The starting design is a 70-residue minibinder directed at an ASPIC/UnbV domain-containing protein from Pseudomonadota. All structures and effects on binding described here are computed, not measured.

Target sequence: MSGSGGSYLGPDSPSDSCATLRFDTQLASPKAQVIAGLQVGDILDIAFGQGGNQVVVALWNGAEAGGIVDPHLNQLRNCMNQNEQFQARVLNISGGQVRVRVYHV

Starting design: SLYREYRRTFQLIADFLKRHRPHLREAIDYLEFYIAFLDMLKANGDNDPENLRNDFAIIMSFLGEILAAQ

Co-folded model of the target and the binder:
């Protein structure tokens, strides 16, 4: 049936890399009133911020919890522009700082 | 203002790296991403000085680690 050996997607194909895009990062400028309700294990939605498709933020119940500023951001934005969806799981909350794992849904 | 001071500092560092250390692409991109995020915060009126100070410390620590690894 599928006899095509040696057919490879390029190592930089955005569609294939979107499904496997995953990284840990710390939220930039976390909003104290939003993160007060967070616990380790909670799930944040990844969305574009105001000003077009340049800035990415993590939302808790629709409220901005903080920004996603990370070397992976170009790849993340490219995937989101292709209608791929991402979420962020809270890994650690300490001293008003929040670390998350961003992953493809 | 603290926003203006930090934005200028990050832009100067990013411009310096682009000119003299362009191979440090992740550091340059990180700074430019944060500048865009700062501009969104300013436009939204979300400039909390304590958050800006914490962000600055984290960013400067990250840059220090990259430079020390050189």
């Amino acid at each position: 049936m599928s006899g095509s050996g040696g057919s490879y997607l390029g190592p930089d194909s955005p569609s294939d890399s979107c499904a496997t895009l995953r990284f840990d990062t710390q939220l930039a400028s976390p909003k104290a009133q939003v993160i007060a309700g967070l616990q380790v294990g909670d799930i944040l939605d990844i969305a574009f911020g105001q000003g077009g498709n340049q800035v990415v933020v993590a939302l808790w119940n629709g409220a901005e919890a903080g920004g996603i500023v990370d070397p992976h951001l170009n790849q993340l934005r490219n995937c989101m522009n292709q209608n791929e969806q991402f979420q962020a799981r809270v890994l650690n909350i300490s001293g008003g700082q929040v670390r998350v794992r961003v992953y493809h849904v | 203002s603290l926003y203006r001071e930090y934005r200028r500092t990050f832009q100067l560092i990013a411009d310096f790296l682009k000119r003299h250390r362009p191979h440090l692409r992740e550091a340059i991109d990180y700074l430019e991403f944060y500048i865009a995020f700062l501009d969104m915060l300013k436009a939204n009126g979300d400039n909390d000085p304590e958050n800006l100070r914490n962000d600055f410390a984290i960013i400067m620590s990250f840059l220090g680690e990259i430079l020390a690894a050189q």

The binder meets the target mainly through its second and third helices. On helix 2, E26, Y30, F33 and Y34 gather around the target loop running from V69 to P71, while F37 covers target A28, S29, G67 and V69. Further along, binder M40 rests against target G49, V55 and V57. In the following loop, binder D46 forms a salt bridge with target K31. From helix 3, N51 and D55 hydrogen-bond to target P30 and S29, respectively, and I58 lies against target Q26.

## Mutant 1: F to D at position 37

Substituting F to D at position 37, on helix 2, is predicted to weaken binding relative to the starting design. The phenylalanine covers a largely nonpolar patch formed by target A28, S29, G67 and V69. The mutant cannot be placed reliably on the target, but a short, charged side chain is probably a poor replacement for that ring.

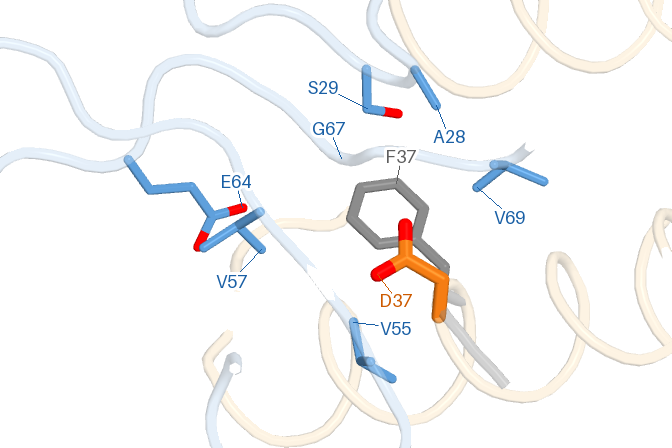
F to D at position 37, with the mutant laid onto the earlier pose, showing the old side chain in gray, the new one in orange and target residues including A28, S29, G67 and V69 in blue. These views use one predicted model apiece and draw its polar contacts as dashes; the text goes by what most predictions agree on, which may be fewer bonds.

## Mutant 2: D to V at position 55

D to V at position 55, on helix 3, is predicted to be severely damaging. The aspartate sits against target A28 and S29 and hydrogen-bonds to both the backbone and the side chain of S29. No dependable pose emerges for the mutant, but a valine side chain cannot make these bonds, so the binder likely loses a polar anchor.

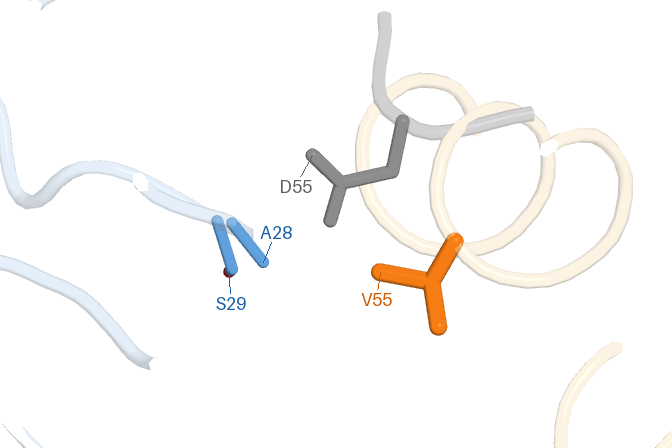
D to V at position 55, beside target A28 and S29.

## Mutant 3: N to H at position 54

On helix 3, N to H at position 54 is computed to be unfavorable. The asparagine only grazes target Q97, whereas the histidine lies against it and forms a hydrogen bond. These contacts do not explain the loss, and they show that an added hydrogen bond need not improve a design.

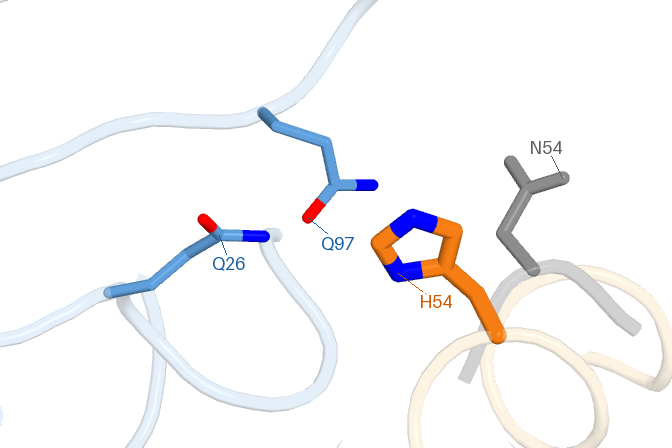
N to H at position 54, with target Q26 and Q97.

## Mutant 4: F to I at position 33

F to I at position 33, on helix 2, is predicted to be tolerated, with no clear gain. The ring contacts target D70, P71, L73 and N74, while isoleucine keeps L73 and otherwise meets Q54 and R77. Elsewhere, binder L41 and I59 gain contact with target S29 and V69, as binder E26 and M40 lose target P71 and G49. These shifts may roughly cancel.

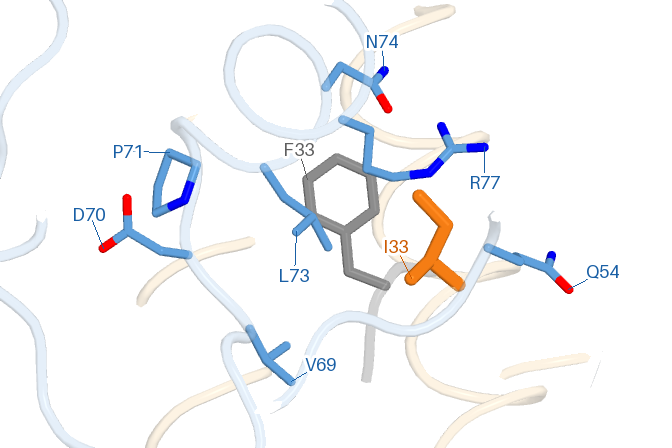
F to I at position 33, among target Q54, D70, P71, L73, N74 and R77.

## Mutant 5: Y to A at position 30

Predicted binding is about the same with Y to A at position 30, and the starting design remains the running best. This helix 2 tyrosine lies over target V69, D70 and P71, while alanine only brushes V69 and D70. Binder F37 also loses target V69. However, binder F62 now reaches target V69 and D70, and binder N54 meets target Q97, which may compensate.

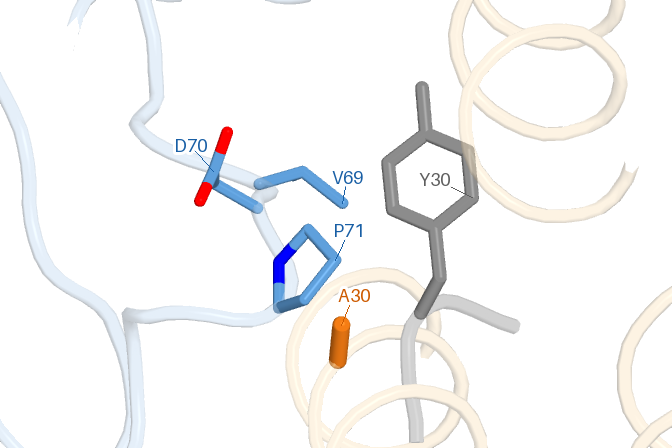
Y to A at position 30, by target V69, D70 and P71.

## Mutant 6: M to Y at position 40

M to Y at position 40, on helix 2, is predicted to strengthen binding, and this mutant becomes the running best. Tyrosine retains the methionine's contacts with target G49, V55 and V57 and extends to Q50 and E64, hydrogen-bonding to the Q50 backbone and to E64. It appears to suit a mixed surface, offering a ring to the valines and a hydroxyl to their polar surroundings.

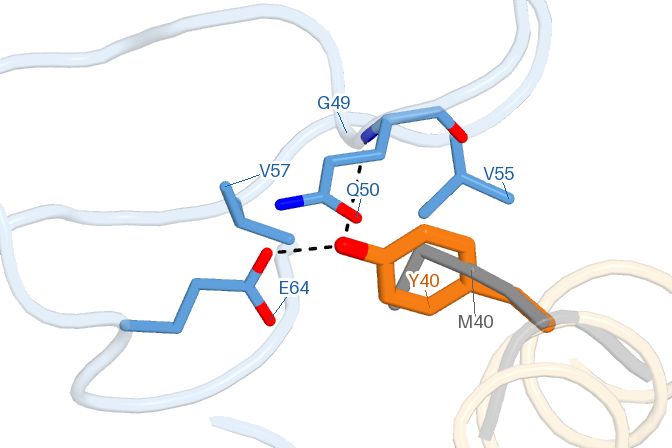
M to Y at position 40, with target G49, Q50, V55, V57 and E64.

## Mutant 7: Y to F at position 30

Y to F at position 30 is predicted to boost binding greatly and is carried forward with Y40. In the preceding design the tyrosine contacts target V69 and P71; phenylalanine reaches D70 as well. On helix 3, binder I58, I59 and F62 gain contact with target Q26, V69 and D70, respectively, although binder E26 leaves target P71 and Y40 loses its bond to the target Q50 backbone.

The substitution removes only a hydroxyl, a group that is costly to bury without a partner. That cost may have canceled the benefit of the ring, which would explain why alanine earlier matched tyrosine while phenylalanine surpasses it.

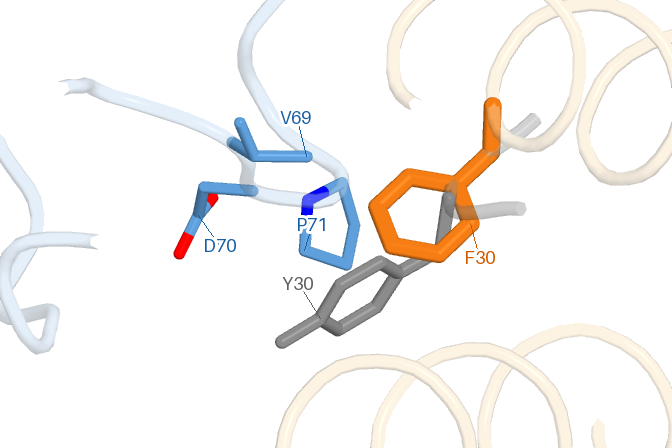
Y to F at position 30, by target V69, D70 and P71.

## Mutant 8: E to G at position 32

E to G at position 32 is computed to be neutral and is not kept. Neither residue makes a lasting contact with the target. Glycine often destabilizes helices, but no such penalty is evident at this point on helix 2.

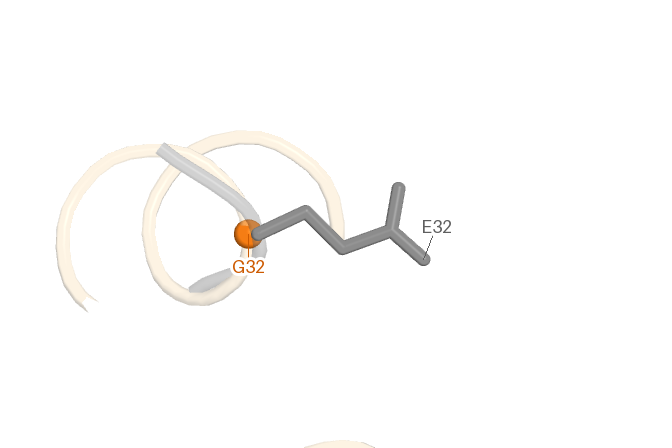
E to G at position 32, with no target residue near enough to draw.

## Mutant 9: L to N at position 41

Little changes in predicted binding with L to N at position 41, on helix 2. Leucine leans against target S29, whereas asparagine hydrogen-bonds to it, and binder D46 gains packing against target K31. The serine seems to accept a nonpolar or a polar neighbor about equally, and the running best retains leucine.

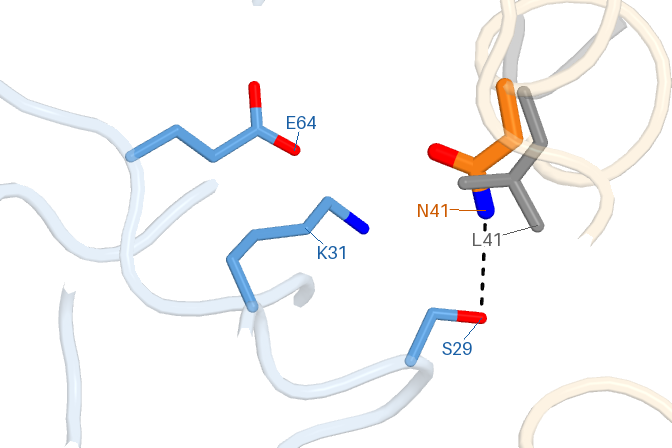
L to N at position 41, near target S29, K31 and E64.

## Mutant 10: E to W at position 32

E to W at position 32 is predicted neither to boost nor to diminish binding. Despite its bulk, tryptophan engages the target no more steadily than glutamate does. Together with the glycine mutant, this suggests that the position lies outside the working interface.

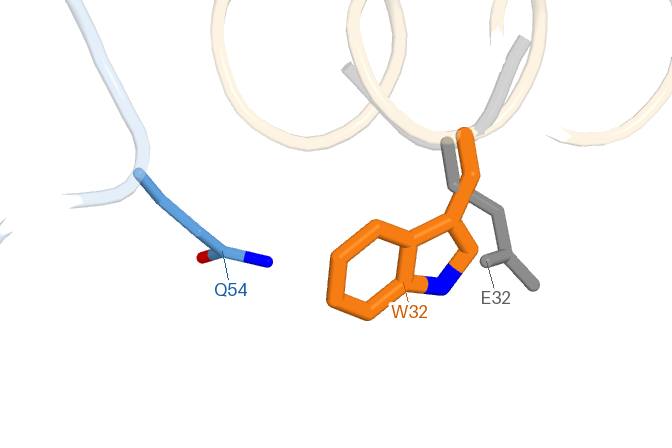
E to W at position 32, with target Q54.

## Mutant 11: F to D at position 33

The substitution F to D at position 33 is predicted to be tolerated but is not adopted. In the running best, the ring lies along a target helix at L73, N74 and R77. Aspartate still touches L73 and forms a salt bridge with R77, which plausibly repays the lost packing. The same exchange is computed to be unfavorable at position 37, where the contacted patch has no positive residue.

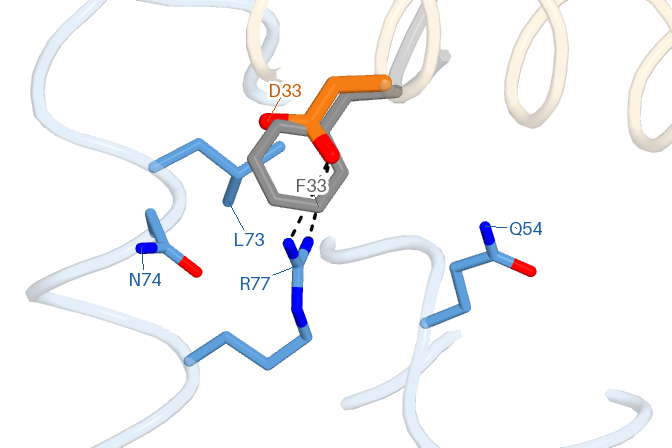
F to D at position 33, with target Q54, L73, N74 and R77.

## Mutant 12: I to V at position 66

I to V at position 66, late in helix 3, is predicted to diminish binding sharply. Isoleucine reaches target P71, but valine, one carbon smaller, has no persistent contact. Binder L41 and I58 also lose target S29 and Q26, binder F33 trades target R77 for D70 and P71, and binder Y40 regains its bond to the target Q50 backbone. Such scattered changes suggest that the contact with the proline helps seat the whole binder.

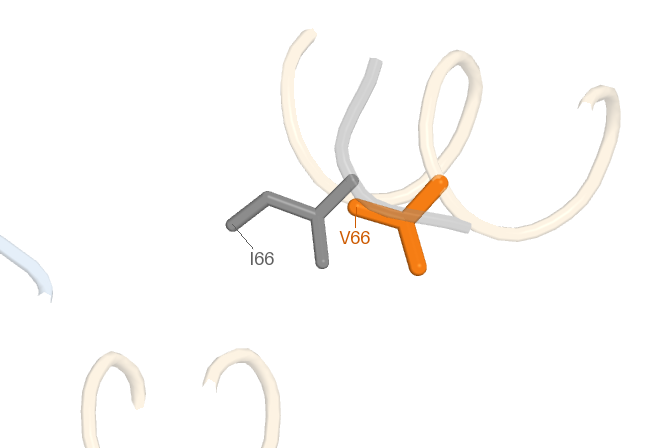
I to V at position 66, with the old binder laid onto the new pose and no target residue near enough to draw.

## Mutant 13: Y to A at position 34

Y to A at position 34, on helix 2, is predicted to be advantageous and joins F30 and Y40 in the running best. The tyrosine contacts target V69, whereas alanine has no stable contact of its own. Binder F62 now reaches that valine, so removing the bulky ring may let helix 3 settle more closely against the target loop.

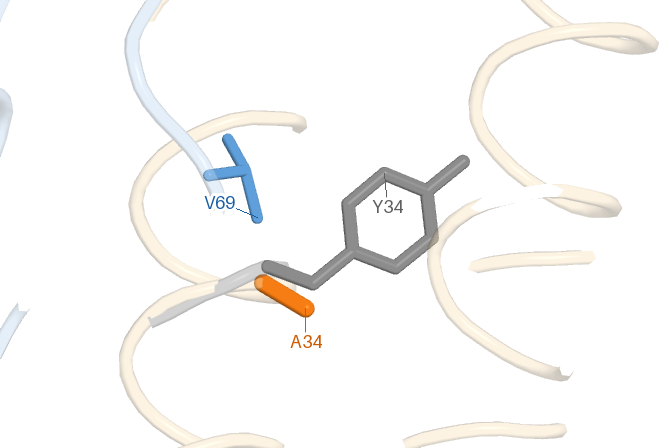
Y to A at position 34, beside target V69.

## Mutant 14: I to F at position 58

With I to F at position 58, on helix 3, computed binding stays level. Phenylalanine keeps the isoleucine's contact with target Q26 and adds A28, but binder F62 loses target V69. The local gain may be offset by that loss, and isoleucine stays.

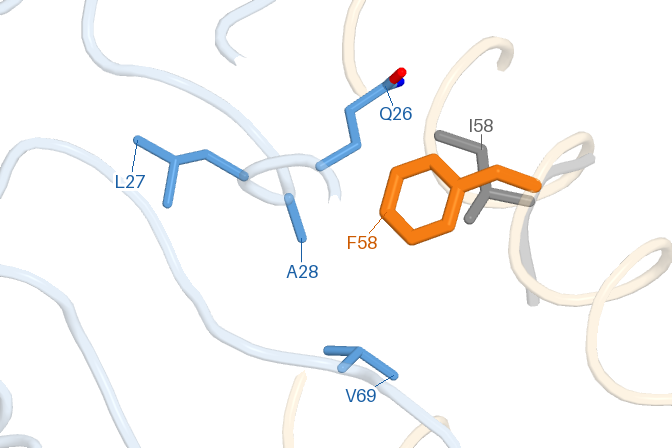
I to F at position 58, with target Q26, L27, A28 and V69.

## Mutant 15: N to L at position 47

N to L at position 47 has no appreciable predicted effect. The position lies in the loop between helices 2 and 3, and neither side chain consistently touches the target. The added hydrophobic surface therefore seems to have no partner.

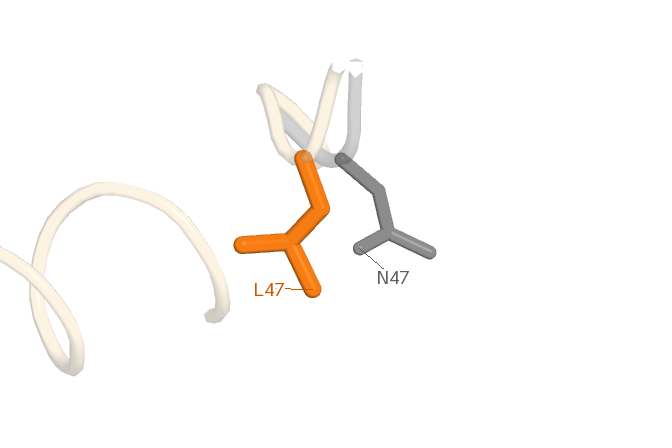
N to L at position 47, with no target residue in drawing range.

## Mutant 16: D to N at position 46

In the same loop, D to N at position 46 is computed to be neither favorable nor unfavorable. Aspartate forms a salt bridge with target K31 but also sits near the negatively charged target E64. Asparagine only skims target S29 and K31. Removing the charge gives up an attraction and a repulsion together, which probably balance.

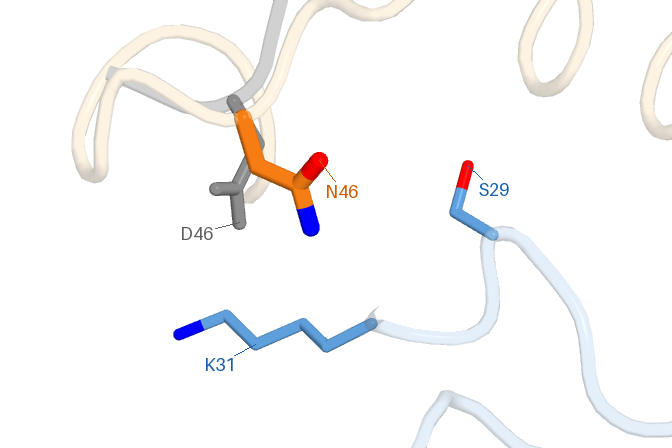
D to N at position 46, near target S29 and K31.

## Mutant 17: F to W at position 37

F to W at position 37 is predicted to be tolerated, leaving the running best unchanged. Tryptophan covers target A28, V55, G67 and V69 as phenylalanine does, but loses S29. Set beside the aspartate mutant, this suggests that the patch favors a large hydrophobic side chain but gains nothing from a bigger ring.

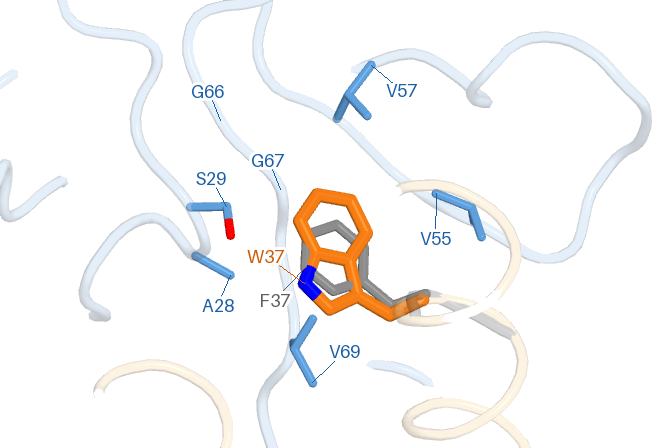
F to W at position 37, among target A28, S29, V55, G67 and V69.

## The resulting design

The best design overall is mutant 13, which combines Y to F at position 30, Y to A at position 34 and M to Y at position 40. It is predicted to bind far more strongly than the starting design, and its interface is modeled with confidence.

Final sequence: SLYREYRRTFQLIADFLKRHRPHLREAIDFLEFAIAFLDYLKANGDNDPENLRNDFAIIMSFLGEILAAQ

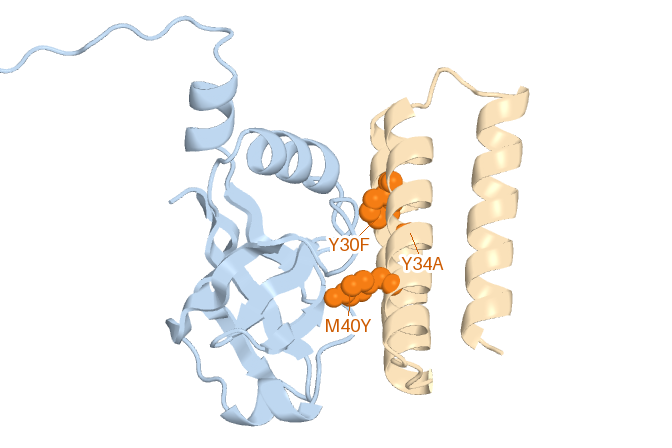
The whole final complex, with the target in pale blue, the binder in pale orange and the side chains that differ from the start as orange spheres.

## What the target asks of a binder

The predictions favor hydrophobic side chains around the target loop from V69 to P71. Binder F30 and F37 supply them from helix 2, and I59, F62 and I66 from helix 3, although positions 59 and 62 are not tested directly. Of the residues tried, phenylalanine does best at position 30, phenylalanine or tryptophan serves at 37, and isoleucine provides the reach needed at 66. A small residue is preferred at 34, apparently to leave room for its neighbors.

Around this center, the predictions favor specific polar partners: aspartate at 55 to hydrogen-bond with target S29, and tyrosine at 40 to cover target V55 and V57 while bonding to E64. Binder positions 33, 41, 46 and 58 touch the target but accept the alternatives tried, and positions 32 and 47 appear to contribute little.

The choices predicted to be unfavorable are tyrosine or alanine in place of phenylalanine at 30, tyrosine at 34, aspartate on the nonpolar patch at 37, histidine at 54, and valine at either 55 or 66.